Biochemist: The target is a type II toxin-antitoxin system RelE/ParE family toxin from Prevotellaceae.

Target sequence: MKNWNAEYEKIRHRLEMMPTGYPFVPELQKWQKYRGAIIMKNFKIIYFYDEDSNLVRIVDLWDMRQDPRKLNMRARRIERKEYH

Starting minibinder: SEEERLERAIAELEEIERELESGERDEIPPVELPSANGRGGRPRFALRDDPDADDPMSKEDALLAVRMFKHHAKRELEEARQ

Predicted complex (target, then binder):
Amino acid sequence: MKNWNAEYEKIRHRLEMMPTGYPFVPELQKWQKYRGAIIMKNFKIIYFYDEDSNLVRIVDLWDMRQDPRKLNMRARRIERKEYH
Amino acid sequence: SEEERLERAIAELEEIERELESGERDEIPPVELPSANGRGGRPRFALRDDPDADDPMSKEDALLAVRMFKHHAKRELEEARQ
């Protein structure tokens, strides 16, 4: 936990200063909104930034060793729900 | 007040953590964390798993996320009390 907390604090600080400071997730590029911050080597914090509401929404803690098609399916379901 | 918002957010995260540990809950519900600087132009933060997902975040990954958010909120509360 200690290293996870320290790395998250750095990511949180950067997001507070620059919500768009992390690159887009290549597997989710068609949505043009999901970004990822690498944490603890093999994971990504997946989030998007809603500029109109000034909101960073963290949607997943993604283990990069998994099939990236699973991440795309999760994002598709998130998109469908938010439009309802 | 900022302290009250942080205390409520921490209590909510602690409840979510207990529910995940016990198995009463399989997924993180929507939760919004207050910003320590709420009106200083800094963004609001929220955490949400997809409750309709066929492949939700694993229990261990969900607990990691909740614990990281709780740790951050506790640090902000400590600063707000100074």
């Amino acid at each position: 936990m200690k290293n996870w907390n320290a790395e998250y604090e750095k990511i949180r600080h950067r997001l507070e200063m620059m919500p768009t400071g992390y690159p887009f997730v290549p597997e989710l590029q068609k949505w043009q909104k999901y970004r990822g911050a690498i944490i603890m080597k093999n994971f990504k914090i997946i989030y998007f930034y809603d500029e109109d509401s000034n909101l960073v929404r963290i949607v997943d803690l993604w283990d990069m060793r998994q099939d990236p098609r699973k991440l795309n399916m999760r994002a598709r379901r998130i998109e469908r729900k938010e439009y309802h | 007040s900022e302290e009250e918002r942080l205390e409520r957010a921490i209590a909510e995260l602690e409840e979510i953590e207990r529910e995940l540990e016990s198995g009463e809950r399989d997924e993180i519900p929507p939760v919004e964390l207050p910003s320590a600087n709420g009106r200083g132009g800094r963004p609001r933060f929220a955490l949400r798993d997809d409750p309709d997902a066929d492949d939700p975040m694993s229990k261990e990954d969900a607990l990691l996320a909740v614990r990281m958010f709780k740790h951050h909120a506790k640090r902000e509360l400590e600063e707000a009390r100074q």

Structural biologist: Every structure and outcome here is computed, so the verdicts reflect predictions and not measured affinities.

Biochemist: The first round is Asp49Met, at a binder strand position with no steady target contact. What happens?

Structural biologist: It scores far above the start and becomes the best design so far. Methionine reaches target Asp60, and the pose shifts. Removing a negative charge near that aspartate probably helps.

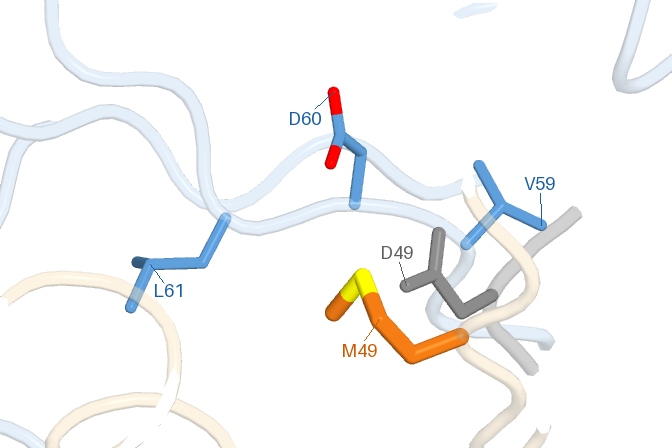
Asp49Met beside target Val59, Asp60 and Leu61, with the old side chain gray, the new one orange and target residues blue. Each close-up shows one of several predicted models, with close polar atoms joined by dashes; the text counts only contacts that most of the models share.

Biochemist: With Met49 kept, what about Ala36Glu, in a loop lacking steady target contact?

Structural biologist: It is predicted to be neutral and is not kept. Glutamate finds no partner either.

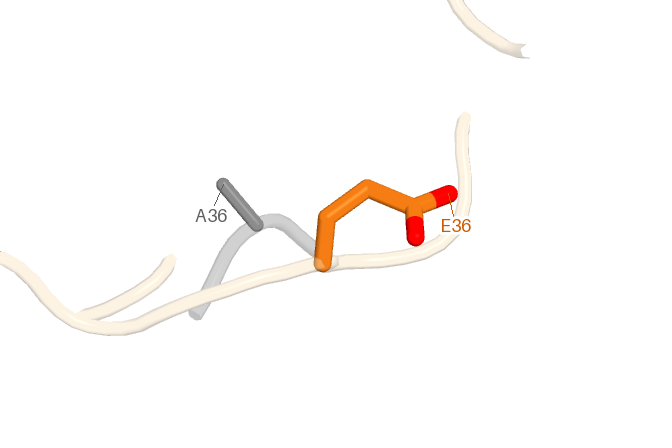
Ala36Glu, with no target residue close enough to draw.

Biochemist: Asp55Tyr replaces a loop residue salt-bridged to target Arg74 and Arg77.

Structural biologist: The score is about level, so Asp55 stays. Tyrosine rests against target Lys70 and Met73, with a backbone hydrogen bond to Arg74, perhaps offsetting the lost bridges.

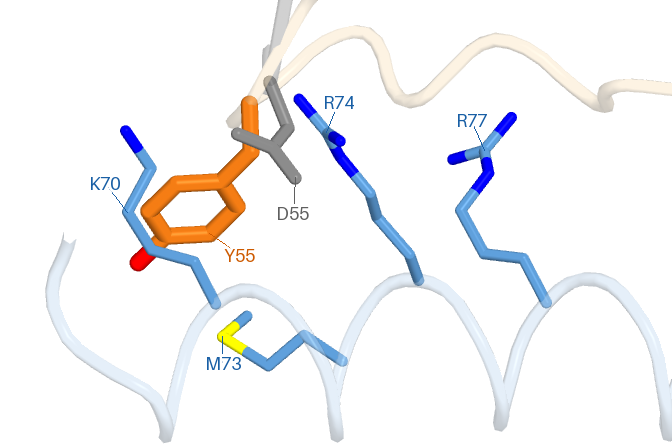
Asp55Tyr with target Lys70, Met73, Arg74 and Arg77.

Biochemist: And His72Val? This helix histidine hydrogen-bonds to target Tyr8 and also touches Arg12.

Structural biologist: That scores below the best design so far and is dropped. Valine only touches target Tyr8, apparently too short to reach Arg12, and its side chain cannot hydrogen-bond.

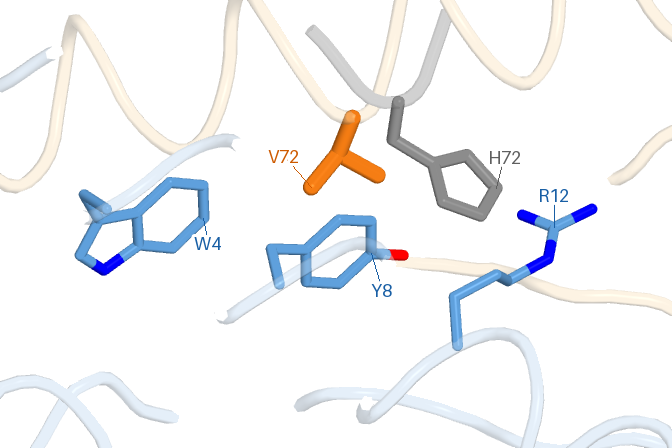
His72Val with target Trp4, Tyr8 and Arg12.

Biochemist: Met49Asp/Asp55Glu changes the methionine against target Asp60 and the aspartate bridging target Arg74 and Arg77.

Structural biologist: The pair is predicted to be strongly deleterious and is discarded. Asp49 has no steady contact, and Glu55 touches target Met73 without the bridges. Undoing the first round's gain could explain this, though Glu55 may contribute.

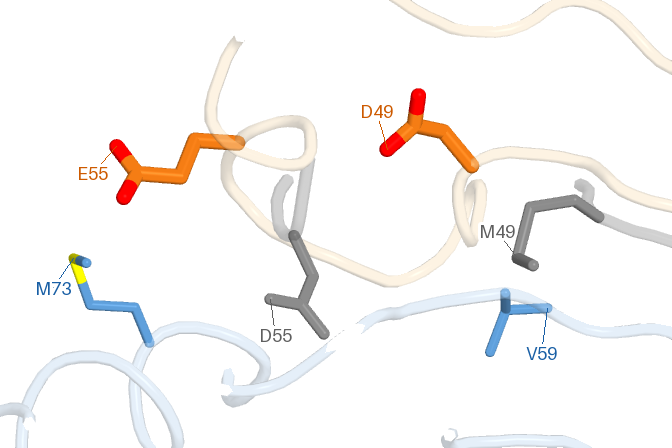
Met49Asp/Asp55Glu with target Val59 and Met73, the old binder laid onto the new pose.

Biochemist: What about Arg44Trp? The arginine pairs backbones with target Asn54 and Val56, hydrogen-bonds to Ser53's backbone and touches Leu55.

Structural biologist: It is predicted to be neutral, so arginine remains. Tryptophan loses the bond to target Ser53 but retains the rest, suggesting the backbone matters most here.

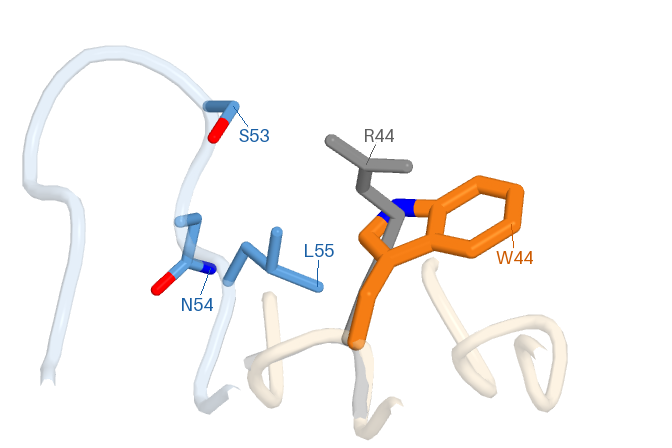
Arg44Trp with target Ser53, Asn54 and Leu55.

Biochemist: Next is Phe45His/Arg48Gly. Phe45 nestles among target Arg12, Leu15, Glu16 and Val56, while Arg48 pairs backbones with target Ile58 and salt-bridges Glu82.

Structural biologist: This scores far below the best design so far and is dropped. No reliable pose emerges, so contacts cannot explain it. Histidine may be too polar for that patch, or glycine may loosen the strand.

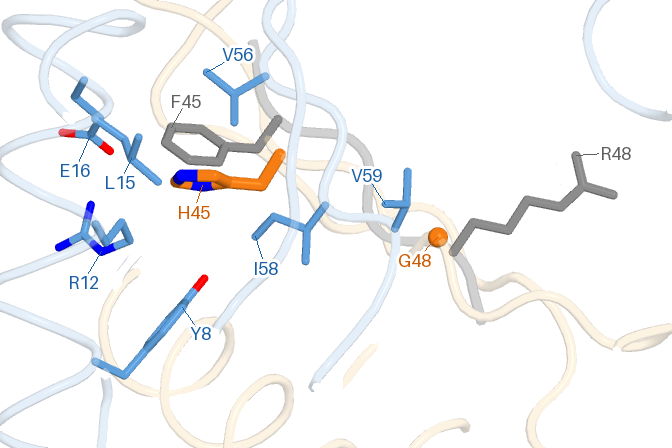
Phe45His/Arg48Gly with target Tyr8, Arg12, Leu15, Glu16, Val56, Ile58 and Val59.

Biochemist: Phe45Tyr/Asp52Tyr changes that same phenylalanine and a loop aspartate salt-bridged to target Arg77, Arg80 and Lys81.

Structural biologist: Together they are predicted to be neutral, and neither is kept. Tyr45 still covers target Leu15 and Val56, while Tyr52 lies against target Arg74 and Arg77. Ring contacts may compensate for the lost charge.

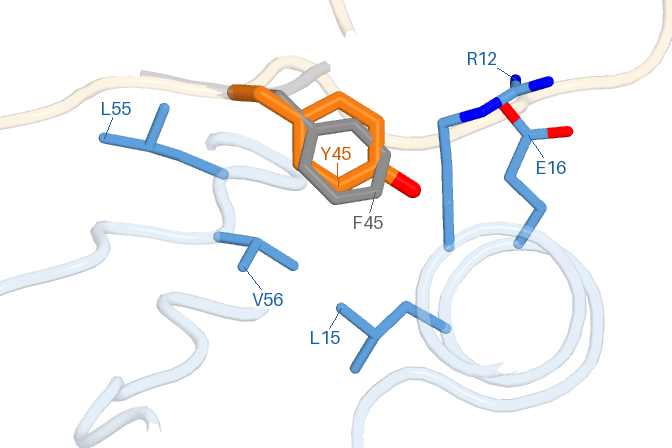
Phe45Tyr with target Arg12, Leu15, Glu16, Leu55 and Val56.

Biochemist: How does Ala46Asn/Asp52Trp fare? Besides that bridging aspartate, it replaces an alanine that touches target Arg57 and pairs backbones with Val56 and Ile58.

Structural biologist: It scores far below the best design so far and is discarded. Asn46 keeps the pairing, touches target Leu55 and hydrogen-bonds to Arg57, but Trp52 has no steady contact. Losing the bridges without compensation may hurt, although asparagine could share the blame.

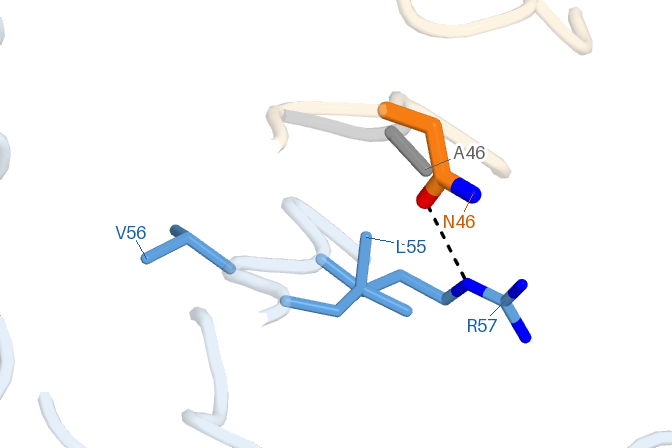
Ala46Asn with target Leu55, Val56 and Arg57.

Biochemist: Ala46Trp/Leu47Ile changes that alanine and the neighboring leucine, which rests on target Ile58.

Structural biologist: The combination is predicted to be deleterious and is dropped. Both retain their contacts, and Trp46 adds target Leu55. Binder salt bridges to target Lys81 and Glu82 disappear, but the cause is unclear.

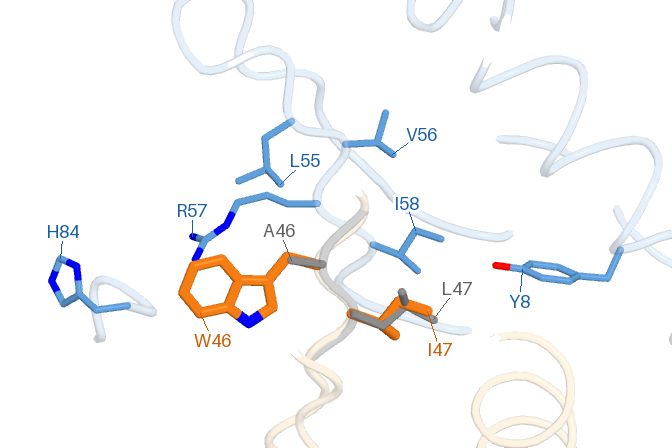
Ala46Trp/Leu47Ile with target Tyr8, Leu55, Val56, Arg57, Ile58 and His84.

Biochemist: And Arg75Lys? This helix arginine salt-bridges target Glu9 and sits near Arg12.

Structural biologist: The score hardly moves, so arginine stays. Lysine touches target Glu9 without the bridge but avoids the like charge of Arg12, and those effects may cancel.

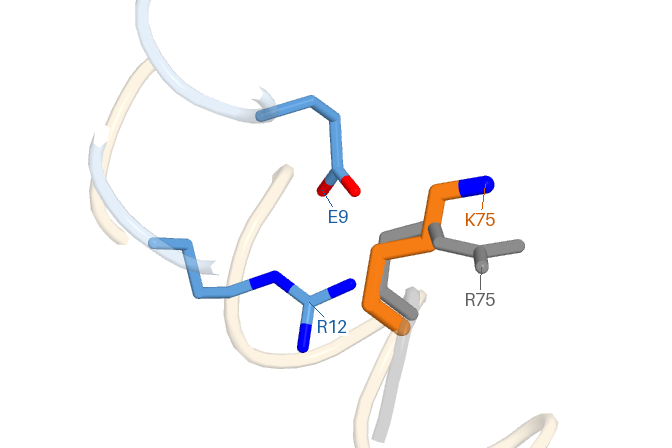
Arg75Lys with target Glu9 and Arg12.

Biochemist: Phe45Pro/Asp61Lys replaces the ring over target Leu15 and Val56, plus a helix aspartate touching target Phe43 near Asp63.

Structural biologist: It is predicted to be strongly deleterious and is not kept. Lys61 salt-bridges target Asp60 and hydrogen-bonds to Leu61's backbone, but Pro45 touches only target Glu16. Lost hydrophobic contact and proline's poor fit in strands are plausible causes, though neither replacement is tested alone.

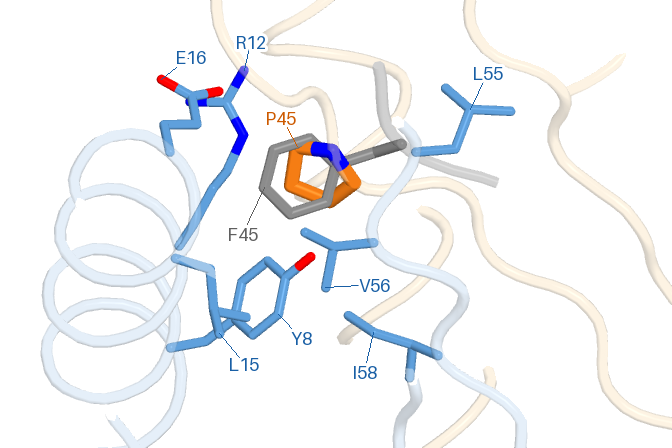
Phe45Pro with target Tyr8, Arg12, Leu15, Glu16, Leu55, Val56 and Ile58.

Biochemist: What does Asp55Gln do to the position bridging target Arg74 and Arg77?

Structural biologist: It scores about level, and aspartate remains. Glutamine lies against target Lys70 and Arg74 without salt bridges. As with tyrosine, the charge here seems dispensable.

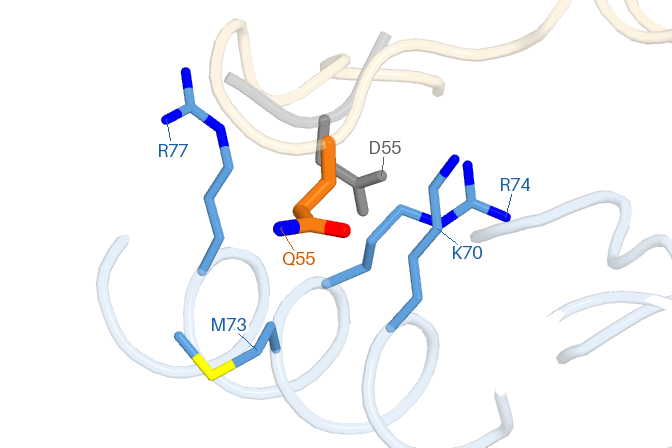
Asp55Gln with target Lys70, Met73, Arg74 and Arg77.

Biochemist: Now Met57Tyr/Asp61Thr. The loop methionine only grazes target Leu61, and the aspartate touches target Phe43 near Asp63.

Structural biologist: This scores above the best design so far and takes its place. Tyr57 hydrogen-bonds to target Asp60 and contacts Arg74, while Thr61 touches target Phe43 and Leu61. Binder Glu60 also gains a bridge to target Arg65, though it nears Asp63. Added contact and removing the charge at binder position 61 may both help, but their shares are unknown.

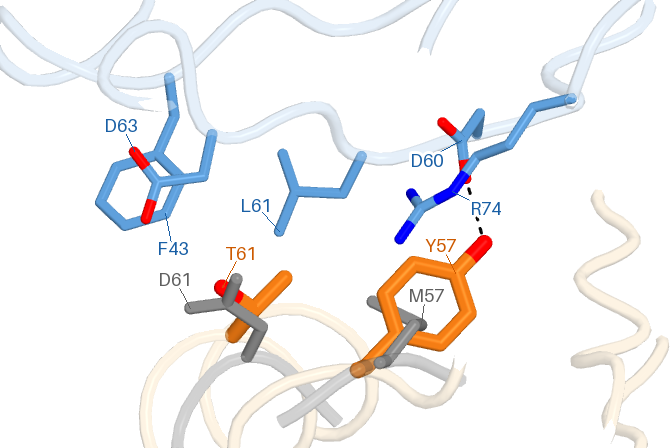
Met57Tyr/Asp61Thr with target Phe43, Asp60, Leu61, Asp63 and Arg74.

Biochemist: On that new background, Leu47Ile/Ala65Tyr changes the leucine against target Ile58 and a helix alanine against target Leu61.

Structural biologist: The pair is predicted to be deleterious and is dropped. Ile47 still touches target Ile58, and Tyr65 contacts target Asp60 and Leu61, hydrogen-bonding to Asp60's backbone. However, binder Met49 loses both those partners, so tyrosine may crowd it out. Isoleucine, present in an earlier losing pair, is also suspect.

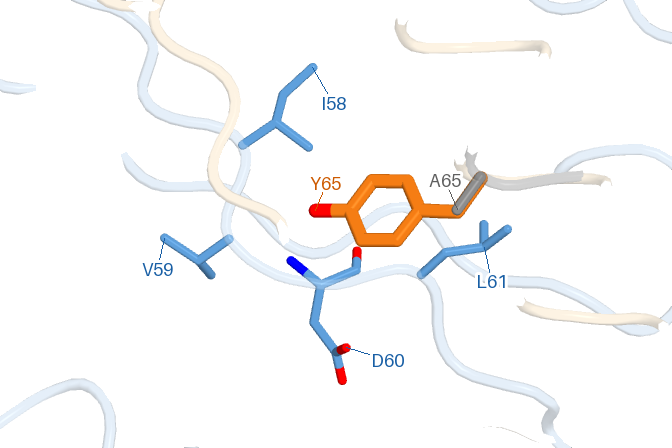
Ala65Tyr with target Ile58, Val59, Asp60 and Leu61.

Biochemist: What about Arg48Glu/His71Asn? Arg48 pairs backbones with target Ile58, and His71 touches target Asn5 and Tyr8 and hydrogen-bonds to Glu9.

Structural biologist: The predicted effect is neutral, so neither is kept. Glu48 preserves the pairing, salt-bridges target Arg57 and touches Ile78, while Asn71 retains only target Asn5. Gains and losses may balance.

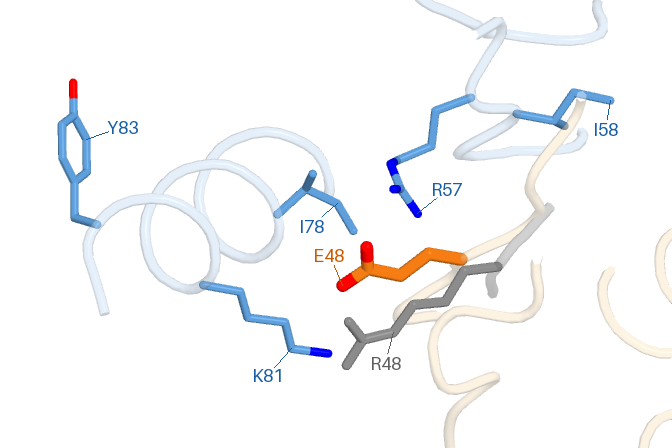
Arg48Glu with target Arg57, Ile58, Ile78, Lys81 and Tyr83.

Biochemist: And Arg42Asn? This loop arginine salt-bridges target Glu16 and makes a backbone hydrogen bond to Asn54.

Structural biologist: It scores about level, and arginine stays. Asparagine keeps only the backbone bond, so the bridge probably adds little.

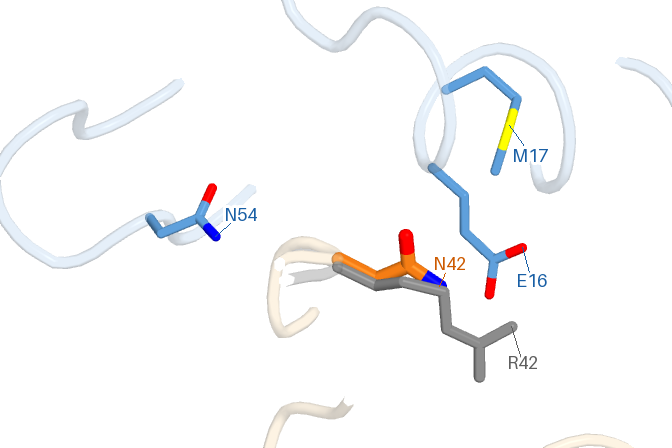
Arg42Asn with target Glu16, Met17 and Asn54.

Biochemist: Which design is best overall?

Structural biologist: The one carrying Asp49Met/Met57Tyr/Asp61Thr. It scores far above the start, with a confidently predicted interface.

Its sequence: SEEERLERAIAELEEIERELESGERDEIPPVELPSANGRGGRPRFALRMDPDADDPYSKETALLAVRMFKHHAKRELEEARQ

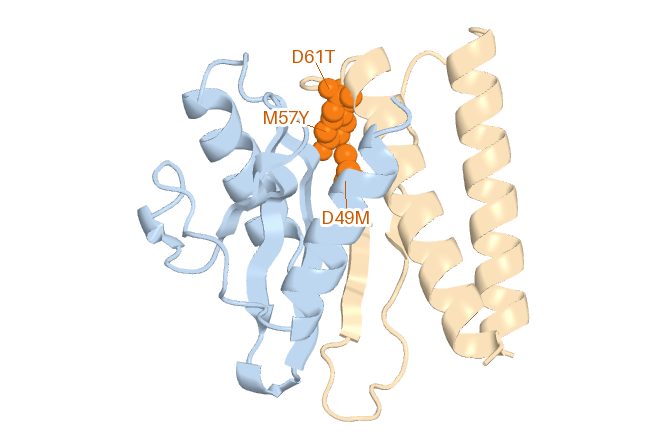
The final complex, with the target pale blue, the binder pale orange and side chains differing from the start as orange spheres.

Biochemist: What does this target want from a binder?

Structural biologist: The predictions favor a strand, binder residues 44 to 48, whose backbone pairs with target Asn54, Val56 and Ile58. They favor phenylalanine or tyrosine at binder position 45, over target Leu15 and Val56, and histidine over valine at binder position 72, beside target Tyr8 and Arg12.

Around target Asp60 and Leu61, they prefer uncharged binder side chains: Met49 most clearly, and Tyr57 with Thr61 as a pair. Salt bridges from binder positions 42, 55 and 75 each appear dispensable.

They argue against aspartate at binder position 49. Histidine or proline at 45, glycine at 48, tryptophan at 52, larger residues at 46 or 65, and isoleucine at 47 also warrant caution, although each appears only in losing pairs.